Researcher: The target is the YjbR protein from Alphaproteobacteria: MTGPLDTWDKAAAFALTLSDTAYGAGEKSGVIVTTNGRAFMFPGREAATSFVVTIDLDTIEMLKETEPETYWQSKHYQNWPGILIRYDSPDPERVRHVIEMGYEYTRAKKPVRKRKT

The starting design is a 93-residue minibinder: MEERVKELAKKVKEELKKKYPNVHVFYYLSDAEDDGGEEVWLIAVDAEDVKTNEEFDRLFDEAEKIVKRLAKEAGLPVKNSPYPIQEVNVVEV

Predicted complex (target, then binder):
Amino acid sequence: MTGPLDTWDKAAAFALTLSDTAYGAGEKSGVIVTTNGRAFMFPGREAATSFVVTIDLDTIEMLKETEPETYWQSKHYQNWPGILIRYDSPDPERVRHVIEMGYEYTRAKKPVRKRKT
Amino acid sequence: MEERVKELAKKVKEELKKKYPNVHVFYYLSDAEDDGGEEVWLIAVDAEDVKTNEEFDRLFDEAEKIVKRLAKEAGLPVKNSPYPIQEVNVVEV
Repeated sequence: MTGPLDTWDKAAAFALTLSDTAYGAGEKSGVIVTTNGRAFMFPGREAATSFVVTIDLDTIEMLKETEPETYWQSKHYQNWPGILIRYDSPDPERVRHVIEMGYEYTRAKKPVRKRKT
Repeated sequence: MEERVKELAKKVKEELKKKYPNVHVFYYLSDAEDDGGEEVWLIAVDAEDVKTNEEFDRLFDEAEKIVKRLAKEAGLPVKNSPYPIQEVNVVEV
């Protein structure tokens, strides 16, 4: 739990220490982290710069207001519960707390329903 | 409802392919965003040749316009999702 979360592998490794987490299945194994059957962390489209955490909209606005150099949203995430986190954050402890908040947000949702055929 | 959403997603793909020939279109059922809310059908899009956030924003904007129009015409409560990657329940058309 020490050191910066400055790569996807490091951020994902931290998230996987949380209970009931796993990498996603299938072709995208190793590219998303899930809890309660739902994706809550994955690399941003420009993967060298940021990763995404699923988290509530009020927390997103607070993060963007208080630390805009780290926490941001692309246009397609506007009004969606996904925050982009830059890997060059000066405060990796805060990044860990944000990951935990997204984990709690995501695991509080009802379990994902299986599709019927 | 799901069969109607699938057919709508196919039409979205047909229209998007005119500009994005390599587009992938998905649909899935989400839980409501708030407690006690109604589950919502979502349509997501992606394309391998769309590399940057700016390029994806353009694809997403086009998809949103098409989905909004077709969903209104069909009377279906369907939204766009920026999450083209989901675990088990995403269906590609």

Where do they meet?

Modeller: The binder's second helix lies against target Arg45, Glu46, Lys75 and His76. Its loops reach target Phe42, Tyr77 and Trp80, plus the basic Arg38, Arg113 and Arg115. All structures and binding effects here are computed predictions, not measurements.

Researcher: Take E33S with E39R. Binder loop residue Glu33 grazes target Pro81 and Tyr105, while binder Glu39 forms a salt bridge with target Arg113.

Modeller: Predicted binding is about unchanged, so the start remains the incumbent, our best design so far. The pose shifts, the bridge disappears and both new residues only brush the target, suggesting that this charge pair is dispensable.

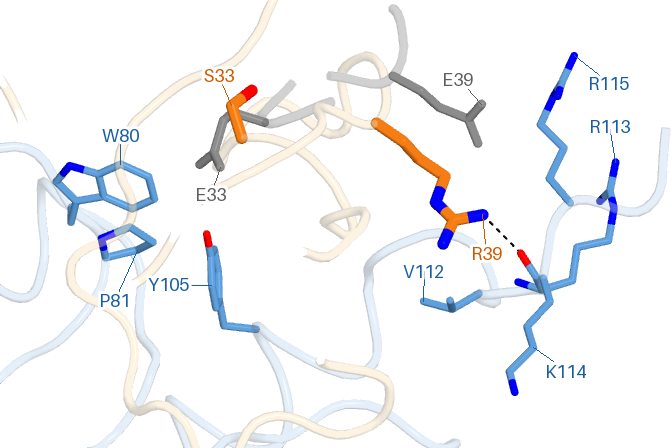
E33S and E39R near target Pro81, Tyr105 and Arg113, with old side chains gray, new ones orange and target residues blue. In every panel, a dashed line is a polar contact in that particular model; the text counts only contacts that most of the models share.

Researcher: What about E33L with N53D? Besides Glu33's faint contacts, this involves Asn53 in the binder's second helix, which touches target Ser74 and Glu46, with a backbone hydrogen bond to the latter.

Modeller: The pair is predicted to boost binding and is carried forward. Leu33 rests against target Trp80, and Asp53 adds contact with target His76 despite the like charge of Glu46 nearby. Covering tryptophan with a nonpolar side chain plausibly helps, but neither substitution is isolated.

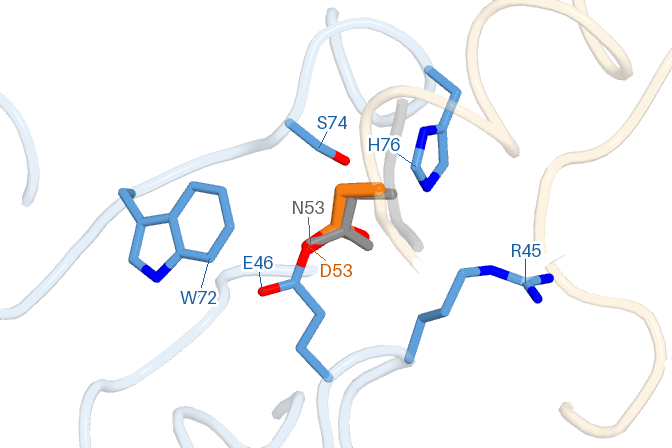
N53D beside target Glu46, Ser74 and His76.

Researcher: And D31H with F60M? Binder loop residue Asp31 pairs with target Arg38, and the helical Phe60 leans on target His76.

Modeller: Predicted binding is reduced. His31 touches target Lys110 and Val112 instead, while Met60 still reaches His76. Losing the salt bridge, the aromatic ring or both could be responsible.

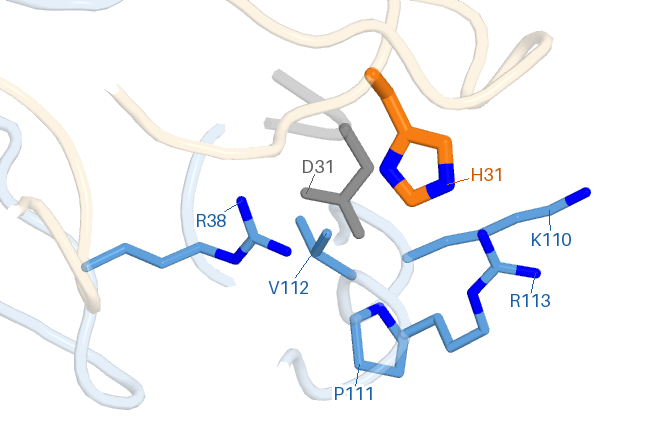
D31H among target Arg38, Lys110 and Val112.

Researcher: How does A32K with L33N fare? In that same loop, Ala32 makes a backbone hydrogen bond to target Lys109, and Leu33 covers target Trp80.

Modeller: This variant is predicted to diminish binding. Neither new residue holds a steady contact, which suggests that these polar side chains suit the tryptophan surface poorly.

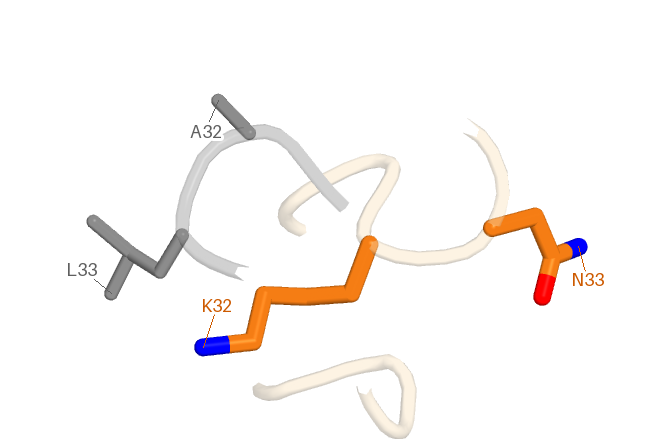
A32K and L33N, with the old binder overlaid on the new pose and no target residue close enough to draw.

Researcher: What does Y83R do alone? Binder loop residue Tyr83 touches target Phe42, Tyr77 and Trp80 and hydrogen-bonds to the backbone of Gly82.

Modeller: Predicted binding is improved, making this the incumbent. Arg83 keeps target Phe42 and Tyr77 and bonds to the backbone of target Pro43, while binder Ala32 settles against Trp80. Arginine's reach and hydrogen bonding may outweigh its proximity to the positive target Arg45.

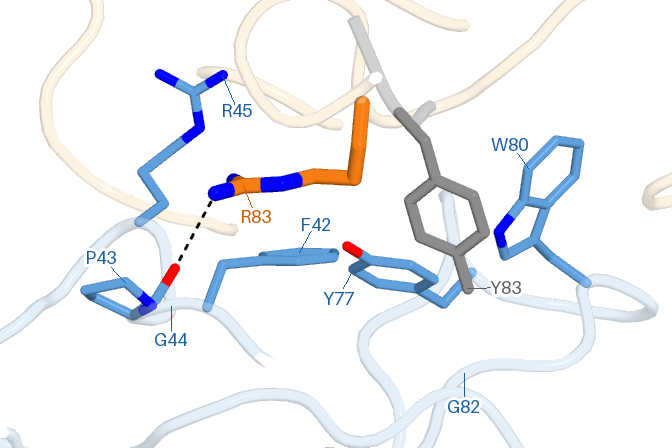
Y83R near target Phe42, Pro43, Arg45 and Tyr77.

Researcher: Nearby in that loop, Ile85 just brushes target Lys28 and Ile32. What about I85V?

Modeller: Predicted binding stays much the same, and the incumbent stands. Val85 meets target Phe42, while binder Glu2 loses its salt bridge to target Arg115. Either branched side chain seems acceptable.

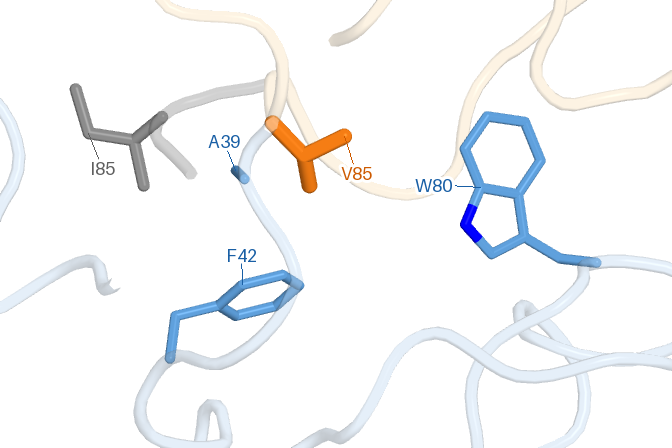
I85V near target Ala39, Phe42 and Trp80, with the old binder overlaid on the new pose.

Researcher: Consider L29V with F56I. Leu29, in the binder's first strand, has no stable contact; Phe56, in its second helix, lies against target Arg45 and His76.

Modeller: Predicted binding is sharply reduced. Val29 remains unengaged, and Ile56 keeps only Arg45. Isoleucine probably cannot span both residues as the ring does, though L29V could contribute.

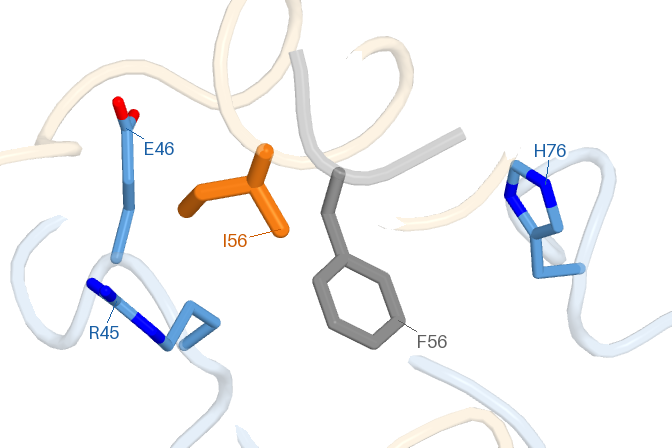
F56I beside target Arg45, Glu46 and His76.

Researcher: And D46K with F60M? Asp46, in the binder's second strand, forms a salt bridge with target Arg45, while Phe60 contacts target His76.

Modeller: Together they are predicted to diminish binding greatly. Lys46 pairs with target Glu27 instead, and Met60 loses steady contact. The new bridge apparently cannot replace what is lost at Arg45 and His76.

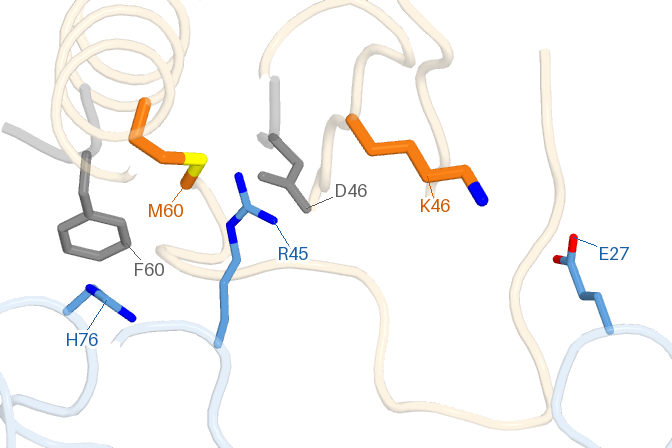
D46K and F60M with target Glu27, Arg45 and His76.

Researcher: Suppose A32V, F56L and R83L come together. Ala32 touches target Trp80, Phe56 spans target Arg45 and His76, and Arg83 engages target Phe42, Pro43 and Tyr77.

Modeller: Predicted binding is reduced. Val32 adds target Pro81 and Lys109, but Leu56 misses His76, and Leu83 merely skims Tyr77. Those losses likely outweigh the gain.

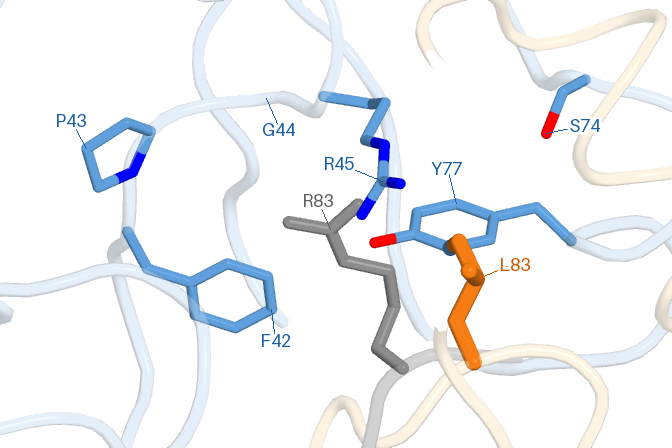
R83L near target Phe42, Pro43 and Tyr77.

Researcher: What of D31E with P82Q? Asp31 pairs with target Arg38 and has a backbone bond to Lys109. Binder loop residue Pro82 nestles among target His76, Tyr77 and Trp80.

Modeller: The variant is predicted to diminish binding. Glu31 keeps the charge but loses the bridge. Gln82 bonds to target Gln78's backbone, retaining only Trp80 of the three rings. Both sites may prefer compact side chains.

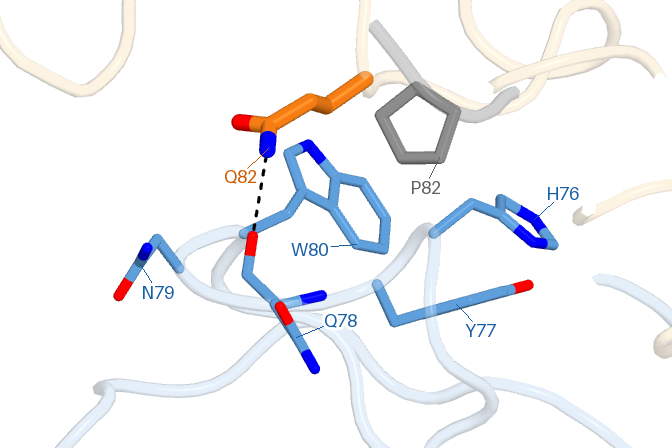
P82Q among target His76, Tyr77, Gln78 and Trp80.

Researcher: What does F56K do alone, replacing the ring against target Arg45 and His76?

Modeller: Predicted binding is greatly reduced. Lys56 bonds to the backbone of Arg45 but gives up the ring's packing, and binder Val50 and Asp53 lose backbone bonds. A flexible cation seems a poor substitute beside arginine.

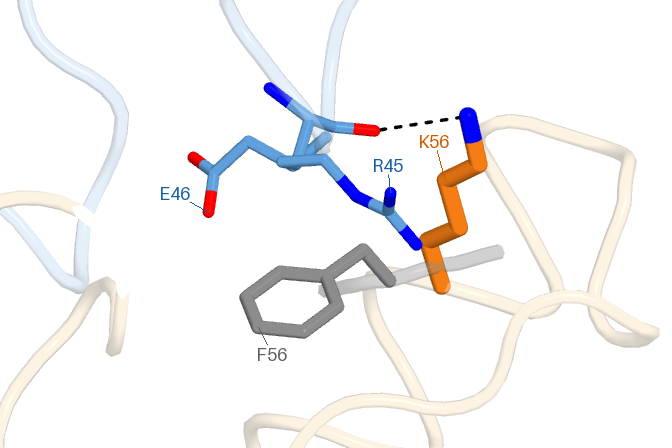
F56K near target Arg45 and Glu46, with the old binder overlaid on the new pose.

Researcher: And D34S with R83Y? Binder loop residue Asp34 grazes target Lys109, while Arg83 touches target Phe42 and Tyr77 and bonds to Pro43.

Modeller: This is predicted to diminish binding. Ser34 is similarly peripheral, and Tyr83 keeps both aromatic contacts without the Pro43 bond. That fits the earlier preference for arginine, although D34S may contribute.

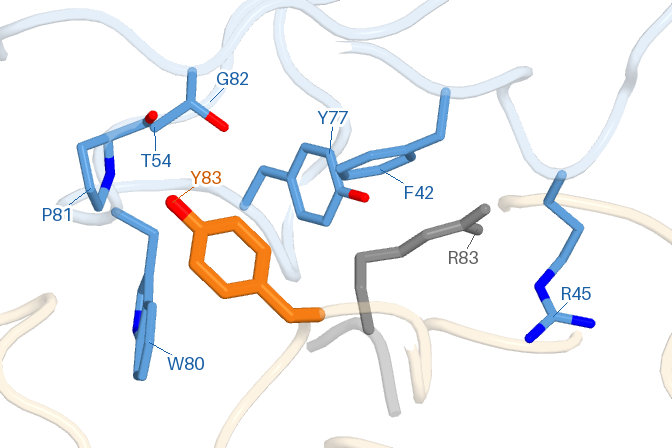
R83Y beside target Phe42, Tyr77 and Trp80.

Researcher: How about F60M with Q86R? Phe60 meets target His76, and binder loop residue Gln86 lies on target Ile32 and Phe42.

Modeller: Predicted binding is strongly reduced. Met60 retains His76, but Arg86 keeps only Phe42, and binder Arg83 loses its Pro43 bond. A second arginine may disturb that loop, though its effect cannot be separated from methionine's.

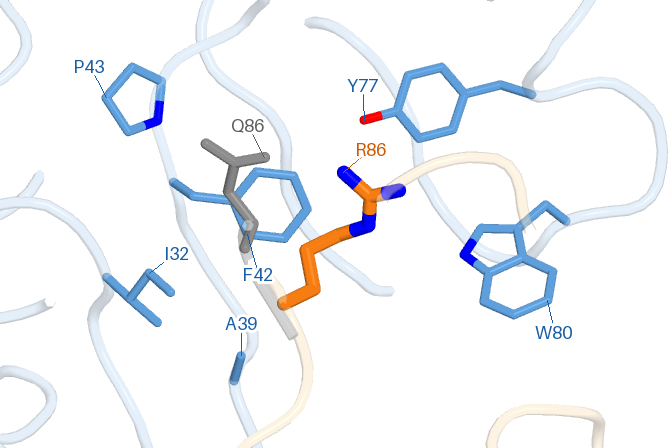
Q86R near target Ile32, Phe42 and Pro43.

Researcher: Take A32T with N89G. These binder loop residues touch target Trp80 and Arg115, respectively.

Modeller: They are predicted to boost binding, and both join the incumbent. Thr32 covers target Pro81 as well as Trp80, while Gly89 makes a backbone hydrogen bond to Arg115. Fuller packing, a more adaptable backbone or both could explain it.

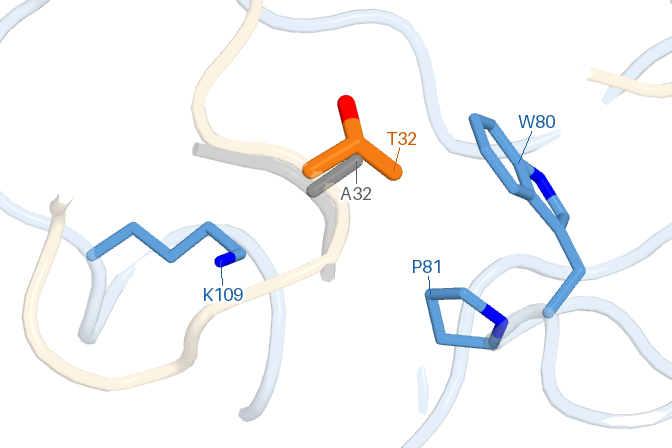
A32T beside target Trp80, Pro81 and Lys109.

Researcher: What about T32V with F56T? Thr32 sits on target Trp80 and Pro81, and Phe56 on target Arg45 and His76.

Modeller: Predicted binding is reduced substantially. Val32 preserves both contacts; Thr56 hydrogen-bonds to Arg45 and still touches His76, though binder Asp53 no longer does. The likelier cause is that threonine offers much less surface than phenylalanine.

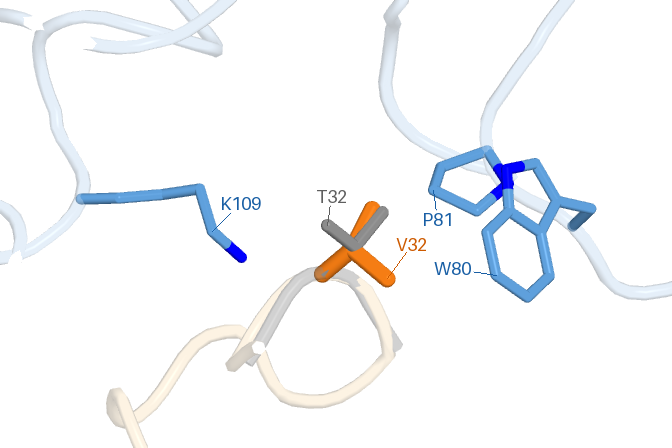
T32V against target Trp80, Pro81 and Lys109.

Researcher: Consider D46E, V88T and V91F. Binder Asp46 pairs with target Arg45, while neither loop valine has a lasting target contact.

Modeller: Predicted binding is improved, and all three are kept. Binder Glu46 maintains the bridge, while Thr88 and Phe91 stay unengaged. Elsewhere, binder Phe26 and Val90 reach target Lys28, and Thr32 gains a backbone bond to target Lys109. The effect may be indirect, since the substituted residues' own contacts do not explain it.

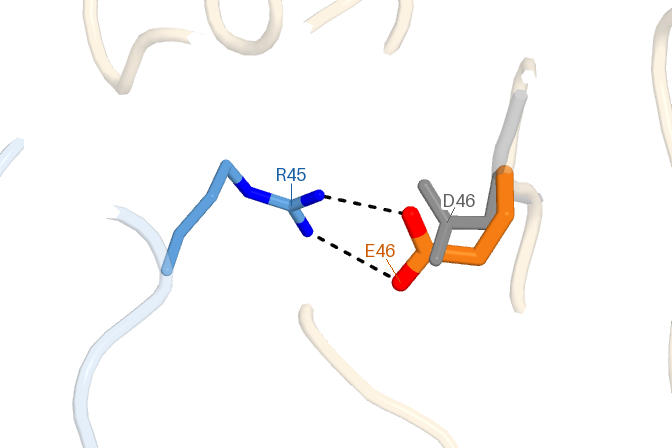
D46E beside target Arg45.

Researcher: And D53N with R83Y? Asp53 contacts target Glu46, Trp72 and His76; Arg83 contacts target Phe42 and Pro43.

Modeller: These reversions are predicted to diminish binding greatly. Asn53 trades Trp72 for target Ser74, and Tyr83 bonds to target Pro81's backbone instead of Pro43's. The pose shifts, and binder Asp31 loses its bridge to Arg38. That rearrangement may cost more than tyrosine's added aromatic contacts supply.

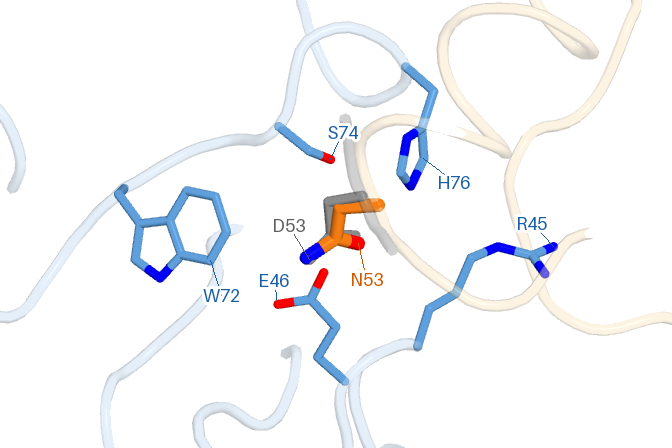
D53N among target Glu46, Trp72, Ser74 and His76.

Researcher: What happens with F56S, at the ring contacting target Arg45 and His76?

Modeller: Predicted binding is sharply reduced. Ser56 hydrogen-bonds to Arg45 but leaves His76, and binder Asp31 and Asp35 also lose contacts. A small polar group apparently cannot replace broad aromatic packing.

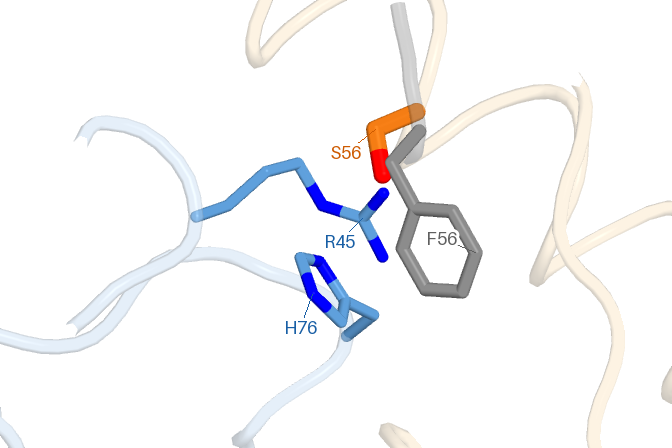
F56S with target Arg45 and His76.

Researcher: And S81L with E92L? In the binder's loops, Ser81 touches target Trp80 and Glu92 skims target Lys28.

Modeller: The pair is predicted to diminish binding severely. Leu81 still meets Trp80, Leu92 has no steady partner, and binder Phe26 and Asp31 lose contacts. Extra bulk at 81 might displace neighbouring segments, but the cause is uncertain.

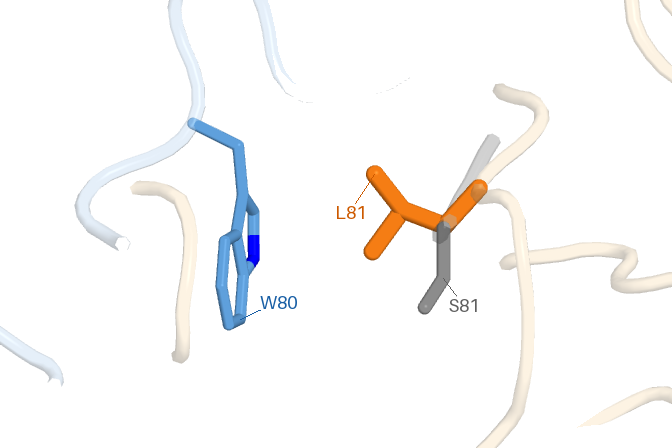
S81L beside target Trp80.

Researcher: Which design comes out best overall?

Modeller: The incumbent carrying A32T, E33L, D46E, N53D, Y83R, V88T, N89G and V91F. Its predicted binding is greatly improved over the start, and its interface is modelled with confidence.

Its sequence is: MEERVKELAKKVKEELKKKYPNVHVFYYLSDTLDDGGEEVWLIAVEAEDVKTDEEFDRLFDEAEKIVKRLAKEAGLPVKNSPRPIQETGVFEV

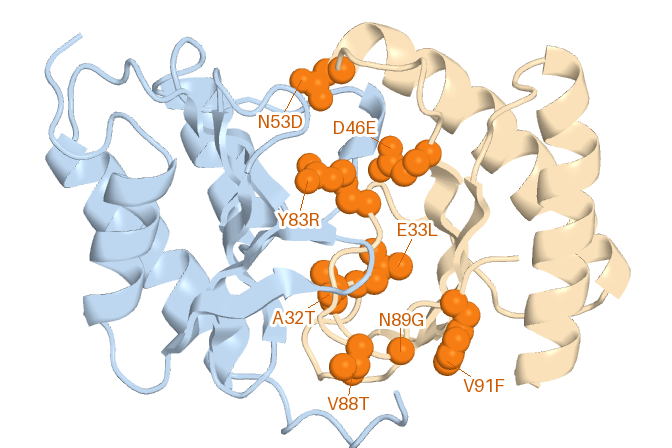
The final complex, with the target pale blue, the binder pale orange and side chains that differ from the start as orange spheres.

Researcher: So what does this target want from a binder?

Modeller: The predictions most clearly favor phenylalanine at binder position 56, across target Arg45 and His76, and arginine at 83, reaching target Phe42 and the backbone of Pro43. Single substitutions support both.

The other preferences come from combined substitutions and are less certain. Around target Trp80, the predictions favor binder Thr32 and Leu33, with compact Ser81 and Pro82. They favor binder Asp31 facing target Arg38, an acid at binder 46 facing target Arg45, and binder Asp53 and Phe60 beside target His76.

They argue against giving up the ring at binder 56 and, more tentatively, against methionine at 60, positive charge at 46 or 86, and lysine with asparagine at 32 and 33. A new hydrogen bond or salt bridge is not enough for predicted binding when the packing around target Arg45 and His76 is lost.